# Nanobody design against a Rhodobacterales HPt domain-containing protein

Target, an HPt domain-containing protein from Rhodobacterales: MAPVERPAMNTAQIETLCCDLGPNAAEDVVCRAMEELAQRLCIIQRQASAGPQEDMHKGLKALAAIADQIGLCTLSRVAHDVMTCIEYGDRVAEAATLARLTRTGERSLTELWDISAFSL

Starting nanobody (numbered sequentially, not by an antibody scheme): QVQLQESGGGLVQPGGSLRLSCAASGFTVITKVVGWFRQAPGKEREFVAASAAMVGRTNYADSVKGRFTISTDNAKNTVYLQMNSLNSGDTAVYYCAAGRLLNLRGFRNQDRLYWGQGTQVTVSS

Modelled complex:
Amino acid sequence: MAPVERPAMNTAQIETLCCDLGPNAAEDVVCRAMEELAQRLCIIQRQASAGPQEDMHKGLKALAAIADQIGLCTLSRVAHDVMTCIEYGDRVAEAATLARLTRTGERSLTELWDISAFSL
Amino acid sequence: QVQLQESGGGLVQPGGSLRLSCAASGFTVITKVVGWFRQAPGKEREFVAASAAMVGRTNYADSVKGRFTISTDNAKNTVYLQMNSLNSGDTAVYYCAAGRLLNLRGFRNQDRLYWGQGTQVTVSS
Repeated sequence: MAPVERPAMNTAQIETLCCDLGPNAAEDVVCRAMEELAQRLCIIQRQASAGPQEDMHKGLKALAAIADQIGLCTLSRVAHDVMTCIEYGDRVAEAATLARLTRTGERSLTELWDISAFSL
Repeated sequence: QVQLQESGGGLVQPGGSLRLSCAASGFTVITKVVGWFRQAPGKEREFVAASAAMVGRTNYADSVKGRFTISTDNAKNTVYLQMNSLNSGDTAVYYCAAGRLLNLRGFRNQDRLYWGQGTQVTVSS
């Protein structure tokens, strides 16, 4: 079976939120983060097609920070990889890594969505 | 600030089709669960369909599975409900609703949703 990239998640970070805040407040934090990630993925996809690279870099930085907040480790790492491609001016690697970001982002949100039935 | 505007309702014969539209403002539809409920005269509002487009998930009430299709046009910030093979049991006011990007079970909790004004669908023989 050929492996499909599986986003790593730090589920302990979500458990820590539940312990620290209680399950209702933790649900609100996770929900807001999911919605913000979805919005930023949409914006970055548009910016990759037609927008300034500076705006995309800022959006990637914000996306990585949100992913870190809720333990989406692979998503955060891929966002940083895109930022590195932008900083080095490597347009070919940027395009490839941006496609990876989109796929990783969608899978990360889907996986978090699927487990939210237990915590949220 | 969040607003939902339904359109596309009307009178249709049994077996006919209609497409409802729900234009959203104040948020991006892909960042929420967006869907449809309906309320027939004298009955409680019931779930019809919902979409979490960013995560590629849809859910339908059993009474409409195979006949109705929910879809999203992100460029127009609009959610559609394609209704085929309509029957008299589908006569109702159809409401667009939006909720947090949680699993679709949470969408069925009507207390946490934003609502549109509704559009009438009448299926008459």

All structures and binding effects here are computed rather than measured, and may be mistaken.

1. Arg100Thr and Asn103Ile remove a positive charge and an amide from the binder's CDR3. The starting sequence is the parent, and it has no reliable pose from which to read contacts. Predicted affinity is lower. The mutant cannot be placed with confidence either, so the cause is unclear.

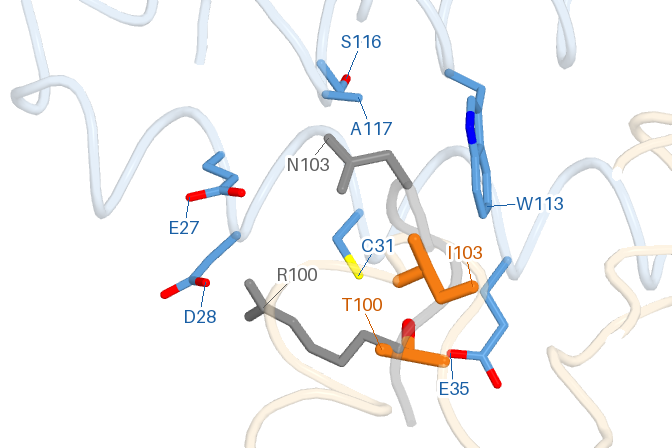
Arg100Thr and Asn103Ile with target Glu27, Asp28, Cys31, Glu35 and Trp113, showing old side chains in gray, new ones in orange and target residues in blue. In every panel, a dashed line is a polar contact in that particular model; the discussion ignores those that don't recur across predictions.

2. Lys32Gly removes a charged side chain from CDR1, and Leu104Phe puts an aromatic ring in CDR3. Neither old residue has an established contact. The mutant underperforms in silico, and its pose is too uncertain to suggest why.

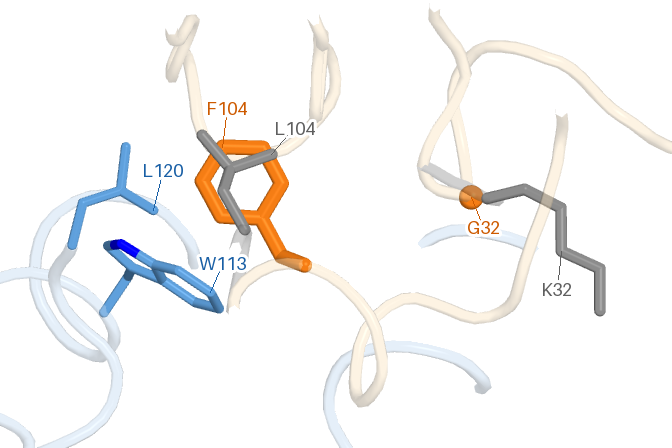
Leu104Phe and Lys32Gly with target Trp113 and Leu120, the old binder overlaid on the new pose.

3. Arg100Val and Leu101Thr put short, β-branched side chains at adjacent CDR3 positions whose partners in the parent sequence are unknown. The result is a poorer predicted binder, again without a dependable pose.

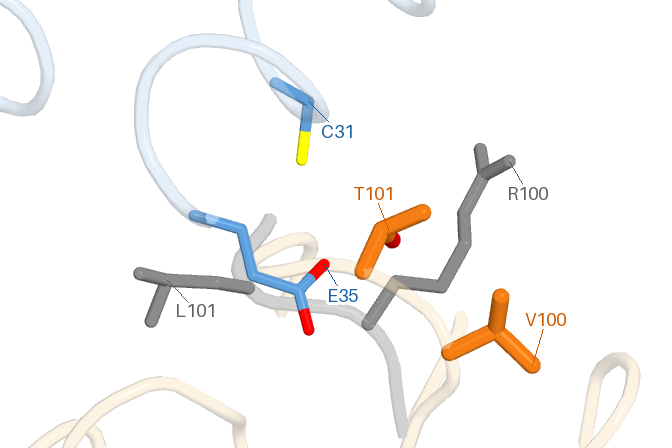
Leu101Thr and Arg100Val with target Cys31 and Glu35, the old binder overlaid on the new pose.

4. Lys32Ala in CDR1 and Asn103Leu in CDR3 exchange polar residues, still without known contacts, for nonpolar ones. Predicted affinity is lower and the pose remains unsettled. The starting sequence stays as the parent.

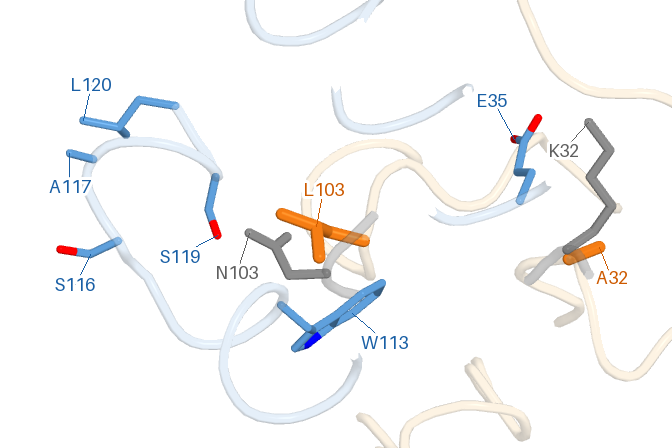
Asn103Leu and Lys32Ala with target Glu35, Trp113, Ser119 and Leu120.

5. Ile30Arg in CDR1 and Leu104Arg in CDR3 turn hydrophobic residues with no assignable contacts into positively charged ones. This mutant outperforms in silico and becomes the parent sequence. A credible pose emerges, in which binder Arg30 forms a salt bridge with target Glu106 and binder Arg104 lies against target Glu27 and Phe118. Arginine plausibly suits this acidic surface, offering both a charge and a long stem for packing, though the replacements cannot be credited separately.

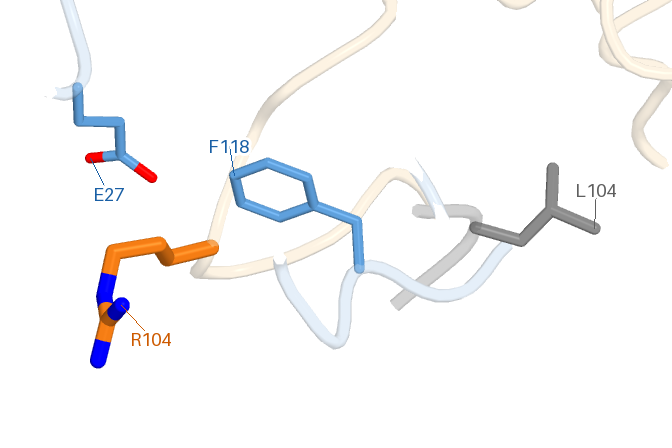
Leu104Arg with target Glu27 and Phe118, the old binder overlaid on the new pose.

6. Arg104Pro and Arg108Ser replace CDR3 arginines, the first resting on target Glu27 and Phe118 and the second on target Leu120. Predicted affinity is about the same, and the parent sequence is kept. Pro104 preserves the packing on Glu27 and Phe118. Ser108 has no stable contact, but binder Phe107 picks up Leu120, while binder Lys32 loses its salt bridge to target Glu35. Packing at position 104 may therefore matter more than charge.

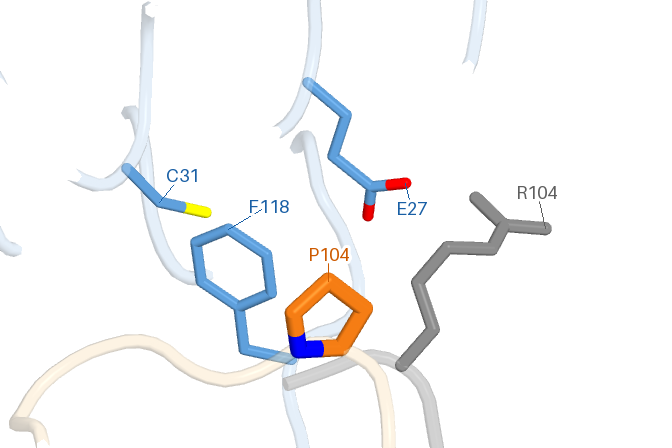
Arg104Pro with target Glu27, Cys31 and Phe118.

7. Ser51Thr alters a CDR2 residue that grazes target Leu120. Leu102Gly removes a CDR3 side chain that packs against target Val30, Cys31, Met34, Trp113 and Phe118. The mutant is a far better predicted binder, and both replacements are carried forward. Thr51 still only grazes Leu120, and Gly102 just brushes Cys31, Met34 and Phe118. However, binder Leu101 now packs on target Glu35, and binder Phe107 on Leu120. Glycine's small size and backbone freedom may let CDR3 settle better, although a contribution from Thr51 cannot be excluded.

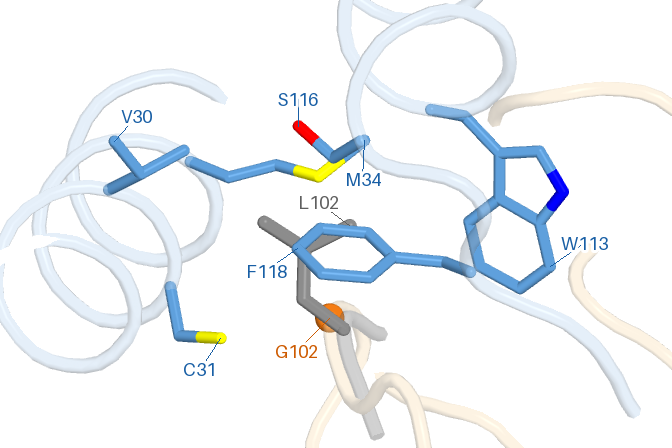
Leu102Gly with target Val30, Cys31, Met34, Trp113 and Phe118.

8. Arg104Glu and Leu113Ala both fall in CDR3. In the new parent sequence, Arg104 packs on target Glu27 and Phe118 and holds Glu27 through a salt bridge and a backbone hydrogen bond. Binder Leu113 has no lasting contact. Predicted affinity is lower. Neither new residue engages the target, and binder Leu101 leaves target Glu35. A carboxylate at 104 is probably repelled by Glu27, which would cost the packing as well as the salt bridge.

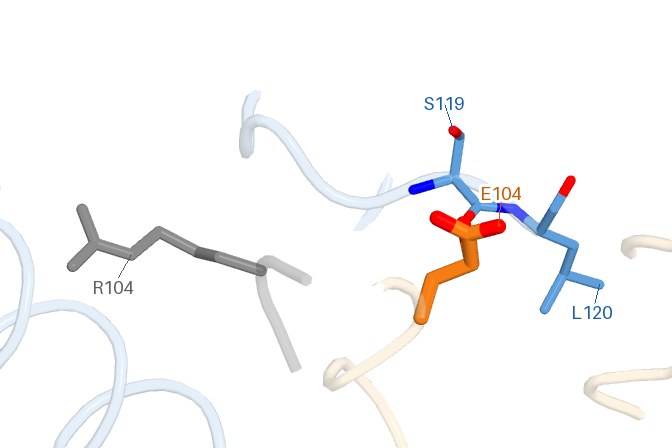
Arg104Glu with target Ser119 and Leu120, the old binder overlaid on the new pose.

9. Ala52Leu enlarges a CDR2 residue that sits on target Trp113, and Arg104Ile replaces the binder's link to target Glu27 and Phe118. The mutant underperforms by a wide margin in silico. The pose shifts, with Leu52 on target Leu109 and Trp113, and Ile104 also on Trp113. Binder Val55 moves from Trp113 to target Glu106, while binder Val33 loses its packing on target Leu120 and binder Asn59 its hydrogen bond to that residue's backbone. Crowding at 52, the lost contacts at 104, or both could be responsible.

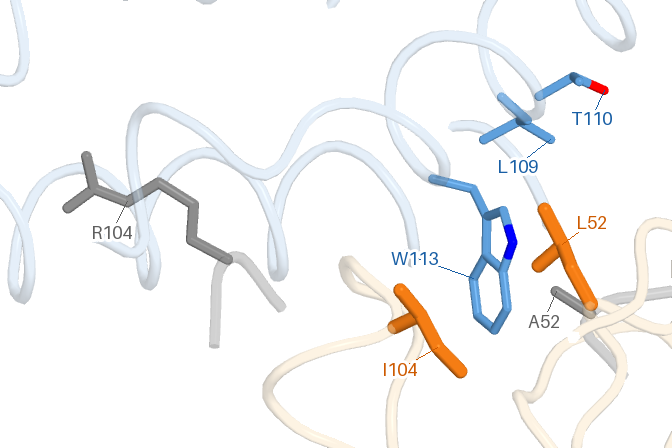
Arg104Ile and Ala52Leu with target Leu109, Thr110 and Trp113, the old binder overlaid on the new pose.

10. Arg57Thr replaces a CDR2 residue that forms a salt bridge with target Asp114. Asn103Gln lengthens a CDR3 residue whose backbone hydrogen-bonds to the backbone of target Ser119. This is a poorer predicted binder. Both interactions disappear, leaving Thr57 in slight contact with target Trp113, and Gln103 with target Glu27 and Cys31. Binder Leu101 and Phe107 also lose their packing on target Glu35 and Leu120, respectively. Threonine cannot pair with Asp114 as arginine does, and glutamine may disturb the loop's shape.

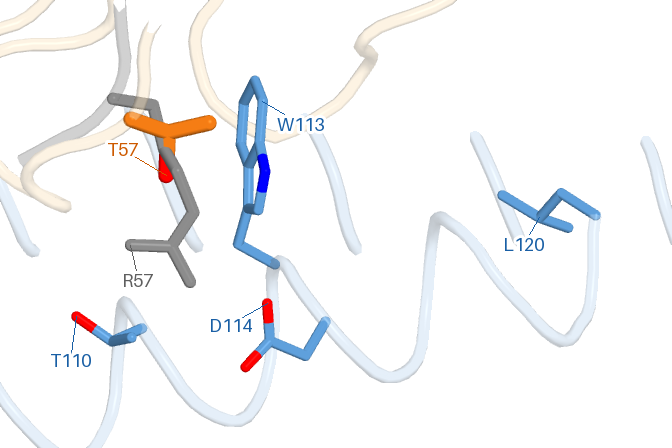
Arg57Thr with target Thr110, Trp113, Asp114 and Leu120.

11. Arg100His and Gly102Ile change CDR3. Arg100 forms a salt bridge with target Asp28 and packs on target Cys31 and Glu35, while Gly102 lightly touches target Cys31, Met34 and Phe118. Predicted affinity is lower. His100 only skims Glu35. Ile102 packs against target Cys31, Met34, Glu35, Trp113 and Phe118, but binder Leu101 loses its contact with Met34 and its backbone hydrogen bond to Glu35. Bulk at 102 seems to compete with Leu101, and the loss of Arg100 may add to the cost, even though binder Arg104 takes over Asp28.

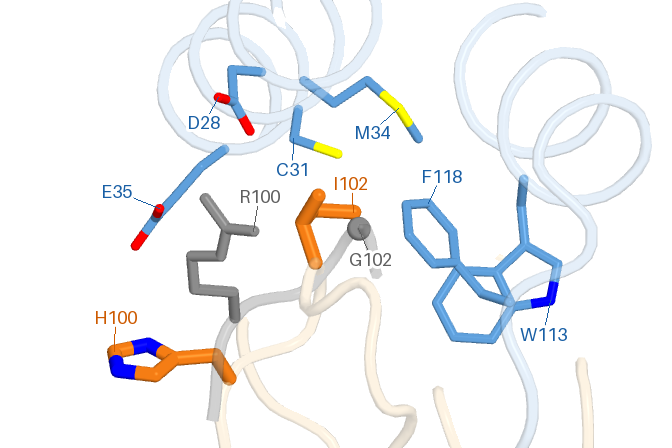
Gly102Ile and Arg100His with target Asp28, Cys31, Met34, Glu35, Trp113 and Phe118.

12. Leu101Ile and Gly102Arg alter the same stretch. Leu101 packs on target Met34, Glu35 and Trp113, with a backbone hydrogen bond to Glu35, and Gly102 makes only light contact. The mutant underperforms in silico. Ile101 rests on target Trp113 and Phe118, away from Met34 and Glu35, and Arg102 merely brushes target Glu27, Phe118 and Ser119. Binder Arg104 loses Glu27 and Phe118. A large residue at 102 again appears to unsettle its neighbours, though the branching of Ile101 could also contribute.

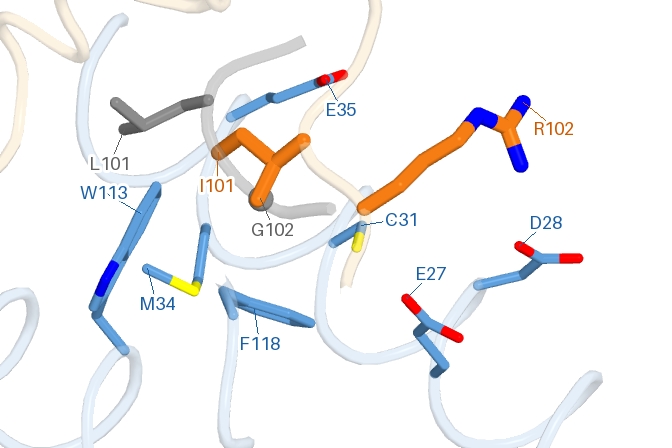
Leu101Ile and Gly102Arg with target Glu27, Met34, Glu35, Trp113 and Phe118.

13. Met54Leu changes a CDR2 residue lying on target Ala38 and Leu109, and Arg108Tyr changes a CDR3 residue that just reaches target Leu120. Predicted affinity is much lower. Leu54 keeps the old contacts and adds target Glu106, and Tyr108 packs on Leu120. Elsewhere, binder Leu101 comes off target Glu35, and binder Arg104 loses its packing and salt bridge with target Glu27. The local contacts do not explain the drop, which may reflect the weakened hold of CDR3.

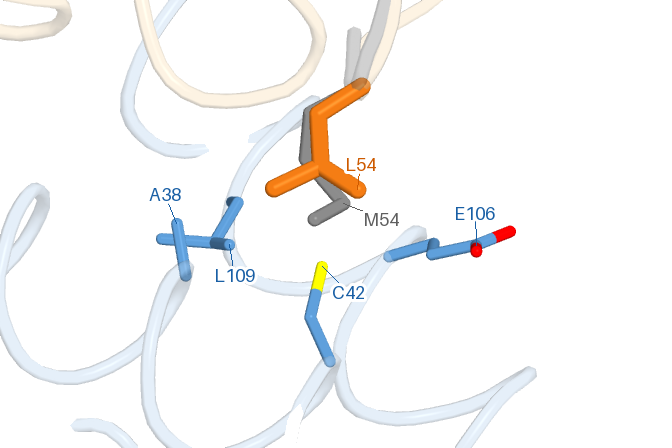
Met54Leu with target Ala38, Cys42, Glu106 and Leu109.

14. Arg57Tyr and Asn103Phe put aromatic rings at the binder positions that supply the salt bridge to target Asp114 and the backbone hydrogen bond to target Ser119. The result is a much poorer predicted binder. Tyr57 packs on target Trp113 and Phe103 on target Cys31, but both polar interactions are gone, and binder Val33 and Asn59 release target Leu120. As in mutant 10, other contacts seem unable to compensate, and the effects of the two positions remain entangled.

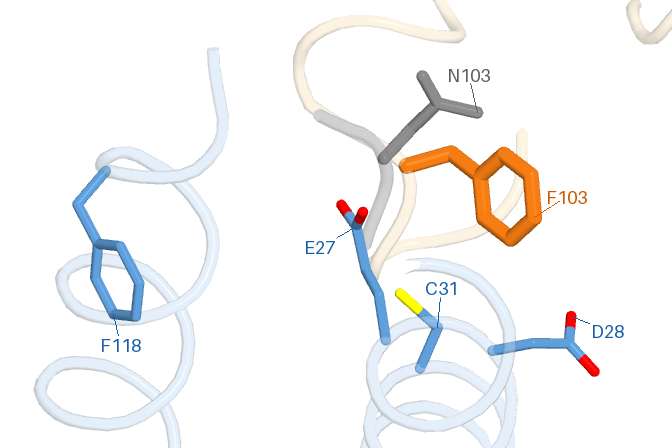
Asn103Phe with target Glu27, Asp28, Cys31 and Phe118.

15. Arg104His and Arg105Thr replace neighbouring CDR3 arginines, the first engaged with target Glu27 and Phe118, the second only glancing off target Ser119. In silico, the mutant underperforms badly. His104 lightly touches target Trp113 and Leu120, and Thr105 has no persistent contact. Binder Val33 and Asn59 lose Leu120, and binder Arg100 comes close to the like charge of target Arg32. Losing the hold at 104 may allow the wider interface to slip.

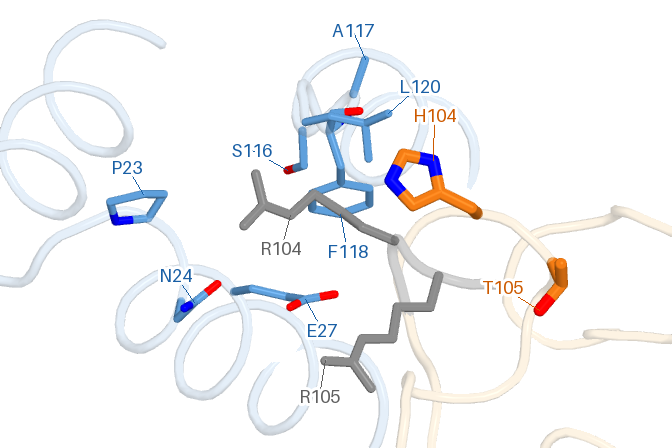
Arg104His and Arg105Thr with target Glu27, Ser116, Phe118 and Leu120.

16. Thr28Ser trims a CDR1 residue in faint contact with target Cys42, and Arg104Asn shortens the side chain that spans target Glu27 and Phe118. Predicted affinity is lower. Ser28 makes no steady contact. Asn104 packs on target Phe118, Ser119 and Leu120 and hydrogen-bonds to the Ser119 backbone, but it leaves Glu27, and binder Leu101 leaves target Glu35. Contact with the target's C-terminal tail alone appears not to be enough at 104.

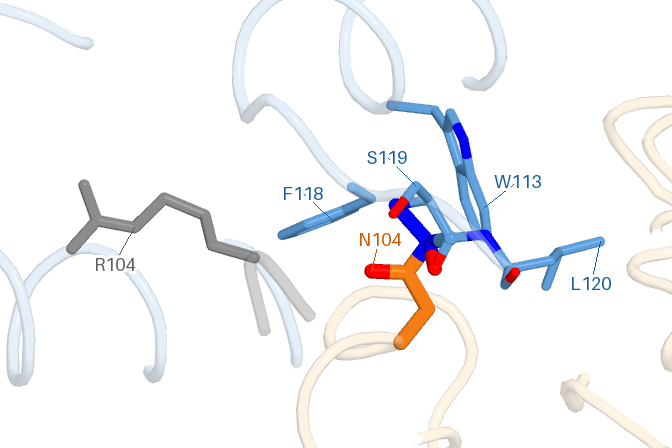
Arg104Asn with target Trp113, Phe118, Ser119 and Leu120, the old binder overlaid on the new pose.

17. Thr28Asp puts a negative charge at the CDR1 position that grazes target Cys42. Asp111Glu lengthens a CDR3 residue with no stable contact. The mutant is a better predicted binder and becomes the parent sequence. Binder Asp28 packs on Cys42 and forms a salt bridge with target Arg46, while Glu111 still has no steady partner. Binder Arg30 gains a hydrogen bond to target Gln45, and binder Arg104 one to the backbone of target Ser116, although binder Lys32 loses its salt bridge to target Glu35. The charge pair with Arg46 is the likeliest source of the gain, but it is not tested alone.

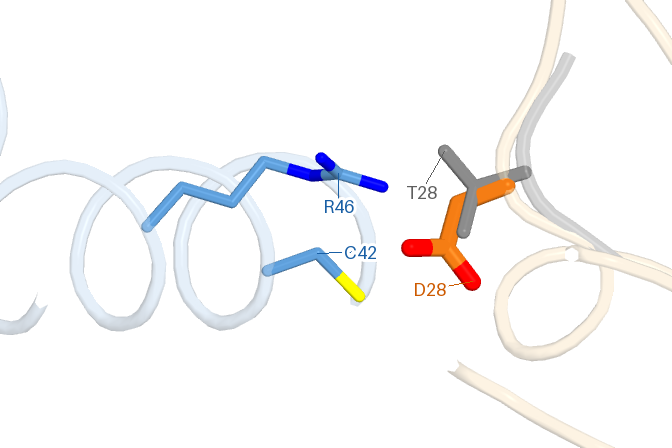
Thr28Asp with target Cys42 and Arg46.

18. Arg100Val replaces the CDR3 residue that pairs with target Asp28 and packs on target Cys31. Arg104His replaces the one that packs on target Glu27 and Phe118 and hydrogen-bonds with target Ser116 and Ser119. The mutant underperforms in silico. Val100 keeps Cys31 but cannot form the salt bridge, and His104 moves onto target Trp113. Binder Leu101 loses Trp113, and binder Asn103 loses its backbone bond to Ser119. Binder Lys32 regains target Glu35, but this apparently does not offset the disruption of CDR3.

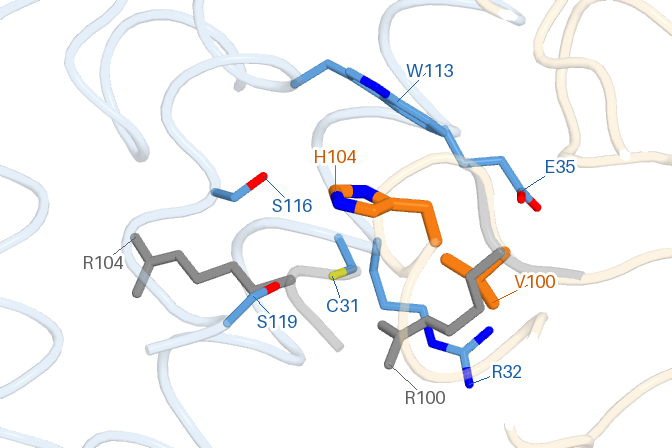
Arg104His and Arg100Val with target Cys31, Glu35, Trp113, Ser116 and Ser119, the old binder overlaid on the new pose.

The best design is mutant 17, which carries Thr28Asp, Ile30Arg, Ser51Thr, Leu102Gly, Leu104Arg and Asp111Glu. Its predicted affinity is far higher than that of the starting nanobody, and its interface is modelled with confidence.

Final sequence: QVQLQESGGGLVQPGGSLRLSCAASGFDVRTKVVGWFRQAPGKEREFVAATAAMVGRTNYADSVKGRFTISTDNAKNTVYLQMNSLNSGDTAVYYCAAGRLGNRRGFRNQERLYWGQGTQVTVSS

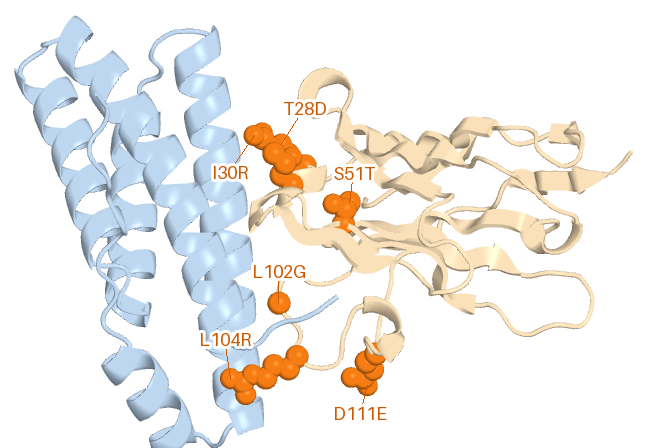
The whole final complex, with the target in pale blue, the binder in pale orange and side chains that differ from the start as orange spheres.

Against this target, the predictions favor a hydrophobic centre ringed by matched charges. At the centre, binder Leu101 covers target Met34, Glu35 and Trp113, while binder Ala52, Met54 and Val55 cover the patch formed by target Ala38, Leu109, Thr110 and Trp113. Around it, the favored binder residues are arginine at 100 for target Asp28, arginine at 57 for target Asp114, aspartate at 28 for target Arg46, and arginine at 30 for target Cys42 and Gln45.

Position 104 does best with a residue that packs on both target Glu27 and Phe118, as arginine does and, in one earlier background, proline. The target's tail is held by backbone hydrogen bonds from binder Asn103, Arg104 and Gly106 to Ser119, and by binder Val33, Asn59 and Phe107 around Leu120. Glycine is favored at 102, probably because it leaves room for its neighbours.

The predictions argue against bulk at 102, a negative charge at 104, and changes that trade the polar interactions at 57, 100 and 103 for packing or that loosen the hold on target Leu120. Since every replacement is tested with a partner, these preferences for single positions remain inferences.